# Designing an antibody Fv against a MazG-like protein

The surface covered by the binder was largely helical, with exposed glutamates and arginines among hydrophobic side chains and a short loop near the C-terminus. It belonged to a MazG-like nucleotide pyrophosphohydrolase family protein. All structures and outcomes described here were computed, and none was tested experimentally.

Target sequence: MAVRPTEKWRHDADVLWRRPEPLLELIDEAFGAFEGEVAGLGEDPDDEKVFDVIRRVVVELNVLDQEHGAAFDEVDRADLCAYIEEVLTEHGIDLPALAERRGIKPSEITDEWREW

Starting Fv: VH: EVQLQESGPSLVKPSQTLSLTCSVTGDSISGNQLSWIRKFPGNKLEYMGYILKKGYALYHPSLKSRISITRDTSKNQHYLQLSSVTTEDTATYYCANLARGYWGEGTLVTVSA VL: DIVLTQSPATLSVTPGDSVSLSCRASQSVGSRLHWYQQKSHESPRLLIKYAKYLESGIPSRFSGSGSGTDFTLSINSVETEDFGMYFCQQTPGDDYTFGGGTKLEIK

This is the structural model for those sequences.
Amino acid sequence: MAVRPTEKWRHDADVLWRRPEPLLELIDEAFGAFEGEVAGLGEDPDDEKVFDVIRRVVVELNVLDQEHGAAFDEVDRADLCAYIEEVLTEHGIDLPALAERRGIKPSEITDEWREW
Amino acid sequence: EVQLQESGPSLVKPSQTLSLTCSVTGDSISGNQLSWIRKFPGNKLEYMGYILKKGYALYHPSLKSRISITRDTSKNQHYLQLSSVTTEDTATYYCANLARGYWGEGTLVTVSA
Amino acid sequence: DIVLTQSPATLSVTPGDSVSLSCRASQSVGSRLHWYQQKSHESPRLLIKYAKYLESGIPSRFSGSGSGTDFTLSINSVETEDFGMYFCQQTPGDDYTFGGGTKLEIK
């Protein structure tokens, strides 16, 4: 079961001063919307619908990062990307196959839109 | 301080392409996402689309077939093109940085024969 | 295809009254609902993000509440500078829509 990066971050004192609770709440809202959209994809969704869901959460994180002055460091970005991938995989999305059809690596499923 | 200023023609004929420029001072456009929004007579607002820091544009689905948002980072400018305009495209057009809360003053464009 | 319906279309009040403006979404938007004010001849001004977070510089008489499909903007003790148009907006990533607006006018 995927664990949101915000749960980890709330327990890490070295991170809390950079990401105050209001920001963490907004990230949780973005992930809640993402999780709901992934659960709503149904069985065997069109590739473009999967990428639309990915794009929406990535773009919302762009906005949150910009509002808070580049809030995410390299470890945070890895955590966010890994979480997105994990949620998709848990709901039956075959990321290697999806990525191959798109001509990208599985680790690049967020890259087209990600600005954090 | 950061300023956004829209410019372009105030009158466009039906079927032509509406072209607007957003000039940004006080900040670099390569570090920011910028949006285009329009306000119709009757005070309705419509979000049109925006351009990512990477230069990729994302459009509202209702406009996707006739809208183009581009930029020139060397001039620190964003551009809106809306093709095949009709009188229904008469509106005040704004560029904005929604994340930072900065809006231009808006420019009224009238589409009339 | 999310439609935001604002009510009432016009709200006439006396300065000092407290008021509530409604925004209803055709399907759930979680808390991803924002409120803007626009006065005549001015650009829109963001008041509240994510249903409840007051923007910097916005007076504390403004507050927001709701989630899912039903949202409320409240103004405690309306001041003369508060008259104008109020819009709700939803943002599921890159699919933004605005409500039709509520005009707050002097009685």
């Amino acid at each position: 079961m995927a664990v949101r990066p915000t749960e980890k971050w709330r327990h890490d004192a070295d991170v809390l001063w950079r990401r105050p609770e209001p920001l963490l709440e907004l990230i949780d809202e973005a992930f809640g919307a993402f999780e709901g959209e992934v659960a709503g994809l149904g069985e065997d969704p069109d590739d473009e619908k999967v990428f639309d869901v990915i794009r929406r959460v990535v773009v919302e994180l762009n906005v949150l990062d910009q509002e808070h002055g580049a809030a995410f460091d390299e470890v945070d970005r890895a955590d966010l990307c890994a979480y997105i991938e994990e949620v998709l995989t848990e709901h039956g999305i075959d990321l290697p196959a999806l990525a191959e059809r798109r001509g990208i690596k599985p680790s690049e499923i967020t890259d087209e839109w990600r600005e954090w | 301080e950061v300023q956004l200023q829209e410019s372009g023609p105030s009158l466009v004929k039906p079927s032509q392409t509406l072209s607007l420029t957003c000039s940004v001072t006080g900040d670099s456009i390569s570090g920011n996402q910028l949006s285009w929004i329009r306000k119709f007579p009757g005070n309705k607002l419509e979000y049109m689309g925006y351009i990512l820091k990477k230069g990729y544009a994302l459009y509202h689905p209702s406009l996707k077939s006739r809208i183009s948002i581009t930029r020139d980072t060397s001039k620190n400018q964003h551009y809106l093109q809306l093709s095949s305009v009709t009188t229904e495209d008469t509106a005040t057009y704004y560029c904005a940085n929604l994340a930072r809360g900065y809006w231009g003053e808006g420019t009224l464009v009238t589409v009339s024969a | 295809d999310i439609v935001l319906t604002q009510s009432p279309a016009t709200l006439s009040v006396t300065p000092g009254d407290s008021v509530s403006l409604s925004c209803r979404a055709s399907q759930s938007v979680g808390s991803r609902l924002h409120w803007y004010q626009q006065k005549s001849h001015e650009s829109p001004r963001l008041l509240i993000k994510y249903a409840k977070y007051l923007e910097s510089g916005i007076p504390s008489r403004f507050s927001g509440s709701g989630s899912g499909t039903d949202f409320t903007l409240s103004i405690n003790s309306v001041e003369t500078e508060d008259f104008g148009m109020y819009f709700c907006q939803q943002t599921p990533g890159d699919d933004y829509t605005f409500g039709g607006g509520t005009k707050l006018e002097i009685k």

Binder residues are labelled VH or VL and numbered sequentially along each chain, rather than by an antibody scheme. Each variant was built on the running best, initially the starting Fv, and compared with it.

## Variant 1: VH Gly31→Ala/Leu52→Asn

VH Gly31→Ala/Leu52→Asn was predicted to diminish binding and was discarded. In CDR-H1, Gly31 had grazed target Gln66, while Leu52 in CDR-H2 had rested against target Trp113 and Glu115. The variant could not be placed reliably on the target. Polar asparagine may have been a poor partner for the tryptophan ring, but the substitutions were not tested separately.

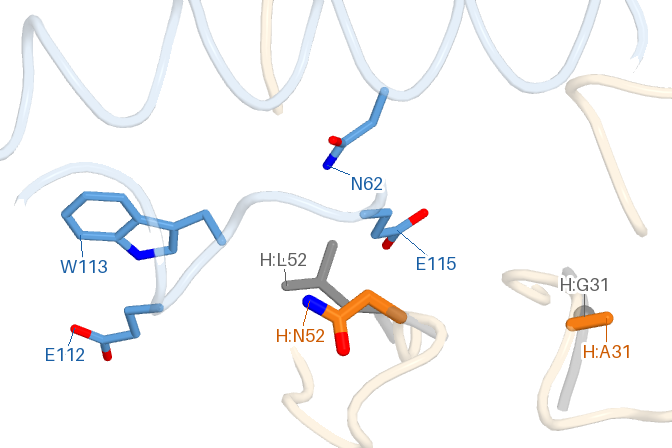
VH Gly31→Ala/Leu52→Asn near target Asn62, Glu112, Trp113 and Glu115, with old side chains gray, new ones orange and target residues blue. Each close-up shows one of several predicted models, with close polar atoms joined by dashes; some don't hold up in repeat predictions, and the text doesn't count them.

## Variant 2: VL Arg32→Asn/Thr91→Leu

VL Arg32→Asn/Thr91→Leu gave a poorer predicted binder and was dropped. Arg32 in CDR-L1 had formed a salt bridge with target Glu60, which Thr91 in CDR-L3 only brushed. No dependable binding mode emerged. Short, neutral asparagine cannot form that salt bridge, although a leucine beside the carboxylate may also have been unfavorable.

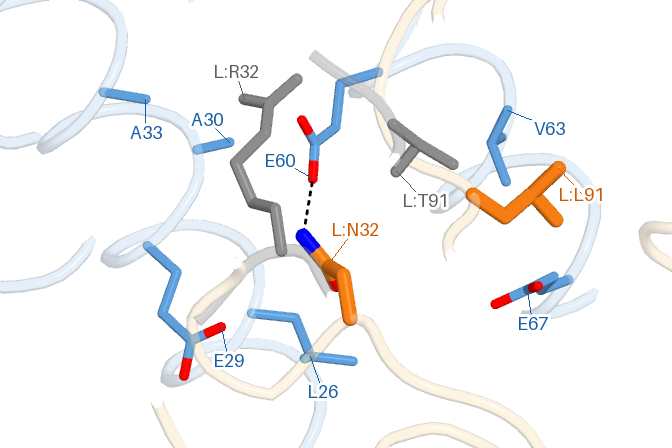
VL Arg32→Asn/Thr91→Leu with nearby target residues, including Glu29, Glu60 and Val63.

## Variant 3: VL Gly93→Ser

A predicted loss followed VL Gly93→Ser, so the starting Fv was retained. This CDR-L3 glycine had lightly touched target Arg56 and Val59; with serine, the binder's position became uncertain. The loop may have needed the close approach or unusual backbone angles that glycine allows.

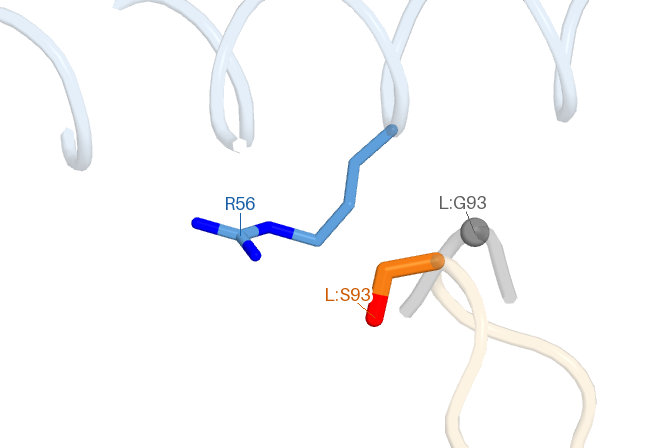
VL Gly93→Ser beside target Arg56.

## Variant 4: VH Gly31→Leu and VL Asp95→Asn

VH Gly31→Leu/VL Asp95→Asn was predicted to boost binding and became the running best. Leucine, like glycine, only grazed target Gln66, and neither residue at VL 95 in CDR-L3 held a persistent contact. Direct contacts therefore did not explain the result. Removing a negative charge may have eased the approach to an acidic surface, but this variant could not apportion the credit.

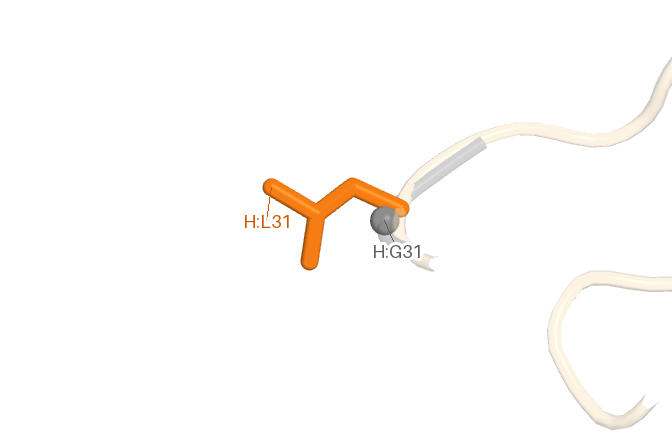
The VH Gly31→Leu site, with no target residue close enough to be drawn.

## Variant 5: VH Lys54→Pro

VH Lys54→Pro produced a large predicted loss and was rejected. This CDR-H2 lysine had hydrogen-bonded to the backbone of target Asp111 and Arg114, and had engaged target Glu115 through both packing and its own backbone. The variant had no credible placement. Proline lacks both the ammonium group and the backbone NH, so it probably dismantled this network.

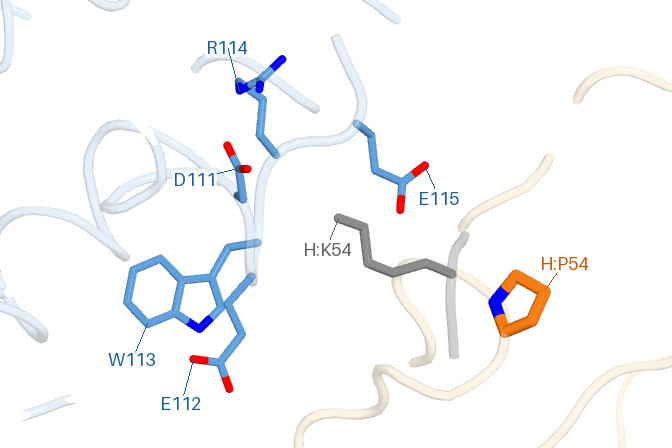
VH Lys54→Pro beside target Asp111 through Glu115.

## Variant 6: VH Leu34→Trp

Predicted binding was essentially unchanged by VH Leu34→Trp, which was not kept. Neither side chain at this CDR-H1 position made lasting contact with the target, so the added bulk apparently offered the interface nothing.

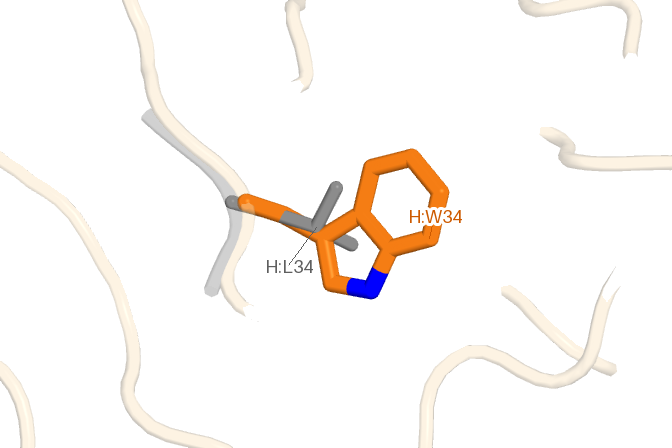
The VH Leu34→Trp site, with no target residue within drawing range.

## Variant 7: VH Tyr50→Asn/Leu52→Pro

VH Tyr50→Asn/Leu52→Pro was a much poorer predicted binder and was discarded. In CDR-H2, Tyr50 had covered target Val59, and Leu52 had lain against target Trp113 and Glu115. The variant's binding mode was unresolved. Smaller side chains probably surrendered nonpolar contact, and proline may have distorted the loop, but the individual effects remained unknown.

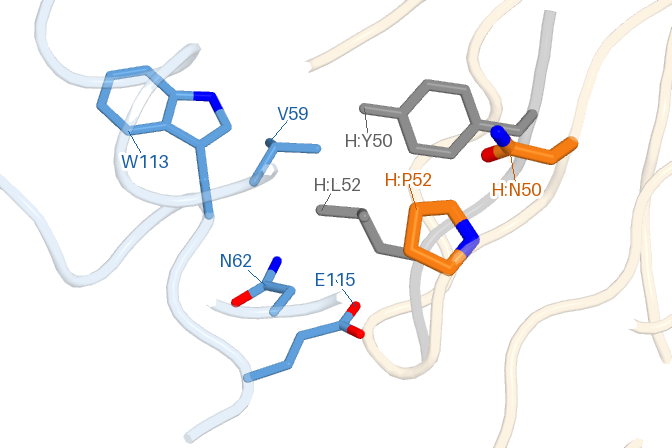
VH Tyr50→Asn/Leu52→Pro near target Val59, Asn62, Trp113 and Glu115.

## Variant 8: VH Tyr56→Leu

VH Tyr56→Leu brought a predicted gain and became the running best. The CDR-H2 tyrosine had hydrogen-bonded to target Glu112 and pressed against it and Trp113, whereas leucine only skimmed them. Elsewhere, VH Lys54 gained a hydrogen bond to the backbone of target Glu112, and VL Asp94 packed against target Arg55. The smaller side chain may have let the loop settle better, outweighing the tyrosine's own contacts.

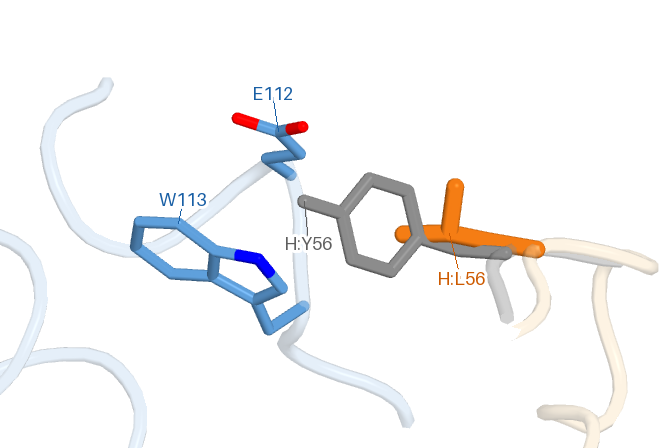
VH Tyr56→Leu beside target Glu112 and Trp113.

## Variant 9: VL Tyr50→Pro

VL Tyr50→Pro left predicted binding about level and was not adopted. Proline preserved this CDR-L2 position's contact with target Leu26, suggesting that an aromatic ring was not essential there. The adjacent framework residue, VL Lys49, exchanged its salt bridge with target Glu67 for simple packing.

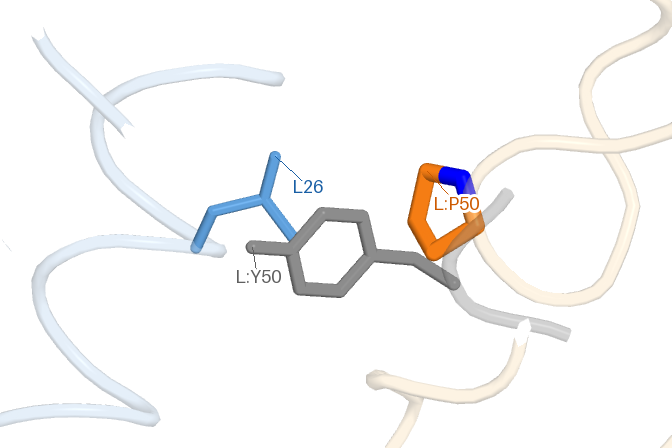
VL Tyr50→Pro beside target Leu26, with the old binder superimposed on the new pose.

## Variant 10: VL Tyr53→Trp

With VL Tyr53→Trp, predicted binding scarcely moved, and the running best stood. Both aromatic residues at this CDR-L2 position made only glancing contact with target Glu25. The site seemed too peripheral for a larger ring to matter.

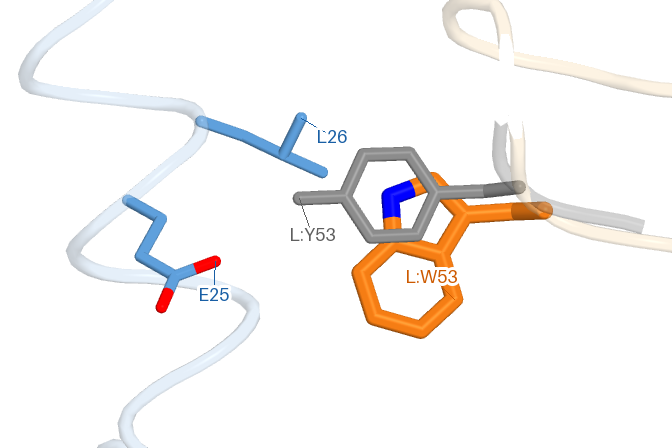
VL Tyr53→Trp near target Glu25 and Leu26, with the old binder superimposed on the new pose.

## Variant 11: VH Leu31→Gly

The reversion VH Leu31→Gly made no appreciable predicted difference, so leucine stayed. Either residue merely brushed target Gln66. This suggested that VL Asp95→Asn had supplied the gain in variant 4, although the background now also included VH Leu56.

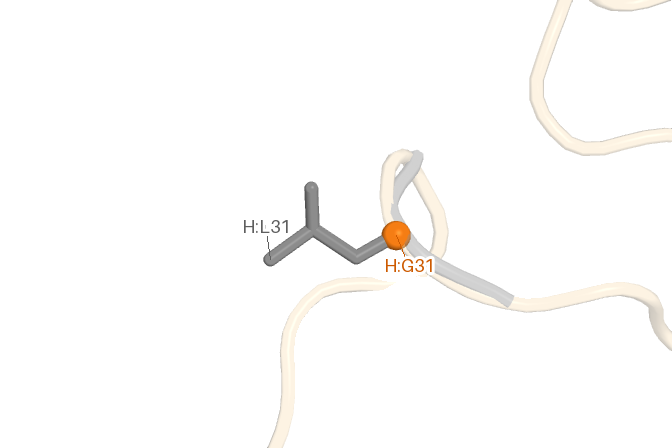
The VH Leu31→Gly site, with no target residue near enough to be shown.

## Variant 12: VH Leu52→Tyr

VH Leu52→Tyr was predicted to diminish binding and was rejected. Tyrosine kept the contact with target Glu115 but left Trp113, lying instead against Asn62 and Gln66 and hydrogen-bonding to the latter. VH Lys54 lost its bonds to the backbone of target Asp111 and Glu112, and VH Leu58 lost contact with target Arg55. The larger ring probably displaced CDR-H2, costing more than its new contacts returned.

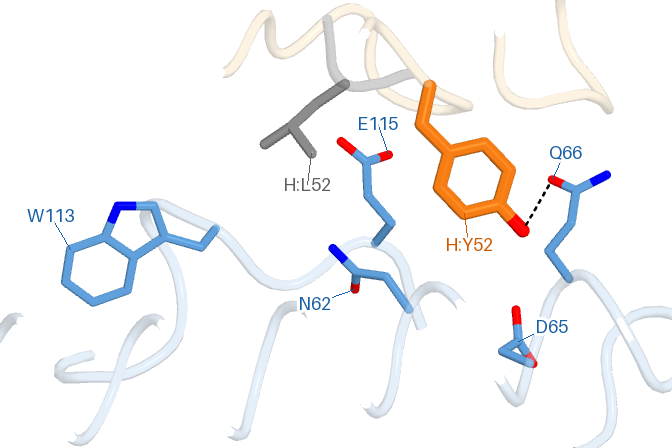
VH Leu52→Tyr among target Asn62, Asp65, Gln66, Trp113 and Glu115.

## Variant 13: VL Tyr50→Leu

VL Tyr50→Leu was a poorer predicted binder, so tyrosine remained. Leucine retained contact with target Leu26 and added Glu25, but VL Ser31 lost its hydrogen bond to target Glu29, and VL Asp94 its packing against target Arg55. Because proline had been tolerated, losing the aromatic ring was an insufficient explanation. The branched side chain may instead have shifted VL on the target.

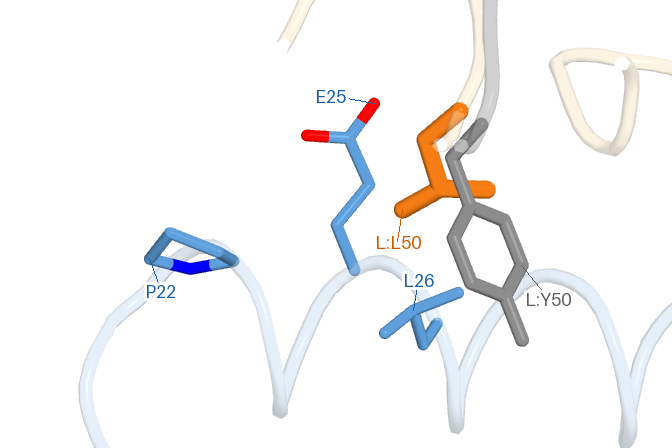
VL Tyr50→Leu near target Pro22, Glu25 and Leu26, with the old binder superimposed on the new pose.

## Variant 14: VL Pro92→Thr

VL Pro92→Thr yielded a better predicted binder, which became the running best. A faint contact with target Arg56 gave way to an equally faint one with Glu60, and VL Asp94 lost its packing against target Arg55. These changes did not account for the gain. Releasing proline's backbone constraint may have helped CDR-L3 fit the helix.

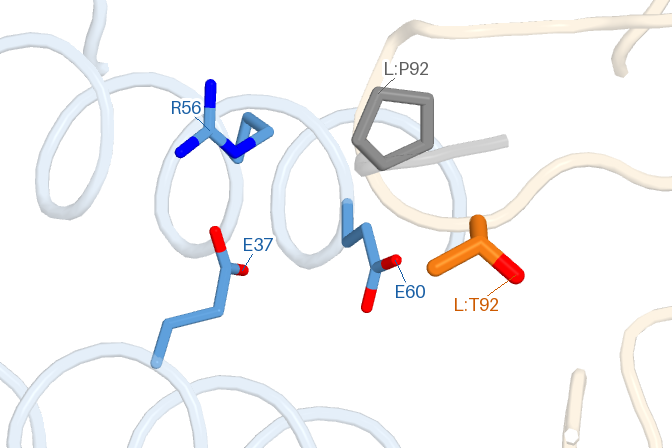
VL Pro92→Thr near target Glu37, Arg56 and Glu60.

## Variant 15: VH Asn97→Gly

VH Asn97→Gly was about neutral for predicted binding and was not carried forward. This CDR-H3 position lost its marginal contact with target Gln66. VH Gln33 gained packing against target Asn62 and Glu115 and a hydrogen bond to Asn62. Meanwhile, hydrogen bonds disappeared between VH Asn32 and target Gln66, VH Lys54 and the target Glu112 backbone, and the VL Ser31 backbone and target Glu29. The gains and losses apparently cancelled.

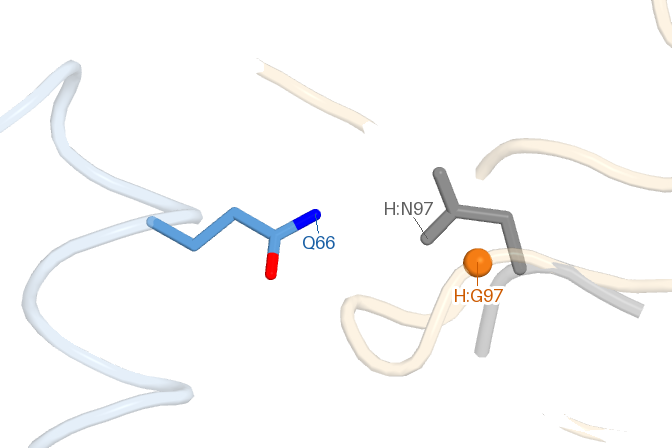
VH Asn97→Gly beside target Gln66.

## Variant 16: VH Gln33→Met

VH Gln33→Met was predicted to boost binding and was kept. The CDR-H1 glutamine had only skirted target Asn62, Val63 and Gln66, whereas methionine settled against Val59. VH Leu56 gained packing against target Glu112, while VH Ala99 lost its contact with target Gln66. A flexible, nonpolar side chain probably suited the valine better than an amide did.

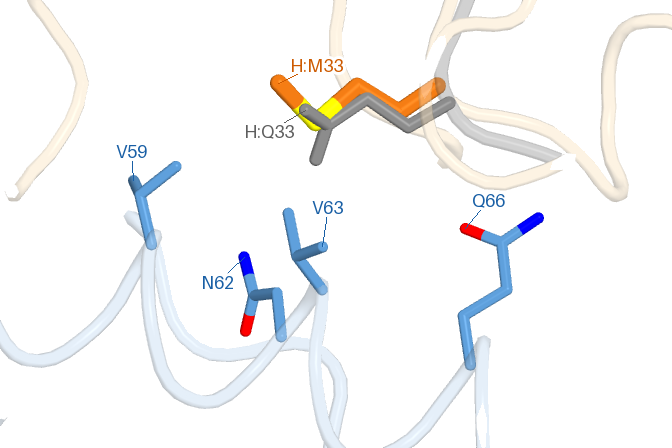
VH Gln33→Met near target Val59, Asn62, Val63 and Gln66.

## The final design

Variant 16 was the best overall, a far better predicted binder than the starting Fv, with a confidently modelled interface. It carried VH Gly31→Leu/Gln33→Met/Tyr56→Leu and VL Pro92→Thr/Asp95→Asn.

Final Fv: VH: EVQLQESGPSLVKPSQTLSLTCSVTGDSISLNMLSWIRKFPGNKLEYMGYILKKGLALYHPSLKSRISITRDTSKNQHYLQLSSVTTEDTATYYCANLARGYWGEGTLVTVSA VL: DIVLTQSPATLSVTPGDSVSLSCRASQSVGSRLHWYQQKSHESPRLLIKYAKYLESGIPSRFSGSGSGTDFTLSINSVETEDFGMYFCQQTTGDNYTFGGGTKLEIK

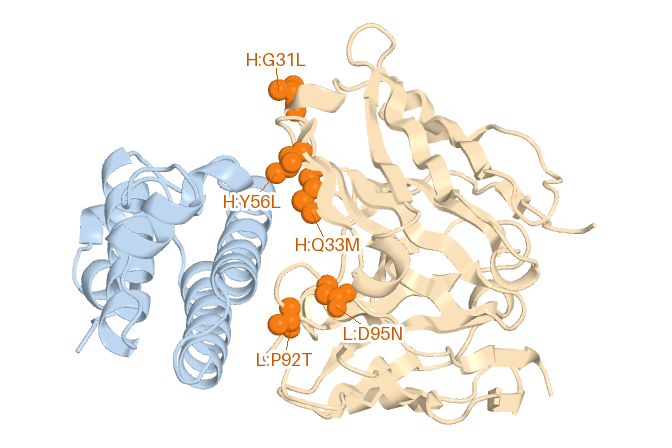
The final complex, with the target pale blue, the binder pale orange and the side chains that differ from the start shown as orange spheres.

## What the target wanted from a binder

At the target's C-terminal end, the predictions favored VH Lys54 bonding to the backbone of Asp111, Glu112 and Arg114, with the backbones of VH Lys53 and Lys54 holding Glu115. Leucine was preferred to tyrosine at both VH 52, against target Trp113, and VH 56, against target Glu112.

On the helices, the favored design covered target Val59 with the hydrophobic VH Met33 and Tyr50, and target Leu26 with VL Tyr50. Charges were complementary: VL Arg32 paired with target Glu29 and Glu60, VL Lys49 with target Glu67, and VL Asp94 with target Arg55. Small polar residues supplied hydrogen bonds, VH Asn32 to target Gln66 and VL Ser31 to target Glu29. In CDR-L3, the predictions favored threonine at VL 92, glycine at VL 93, whose backbone bonded to target Glu60, and probably a neutral residue at VL 95.

The predictions argued against proline at VH 54, serine at VL 93, leucine at VL 50, and bulky rings at VH 52 or 56 that appeared to unsettle the grip of VH Lys54. Extra bulk at VH 31, VH 34 or VL 53 brought no evident predicted benefit.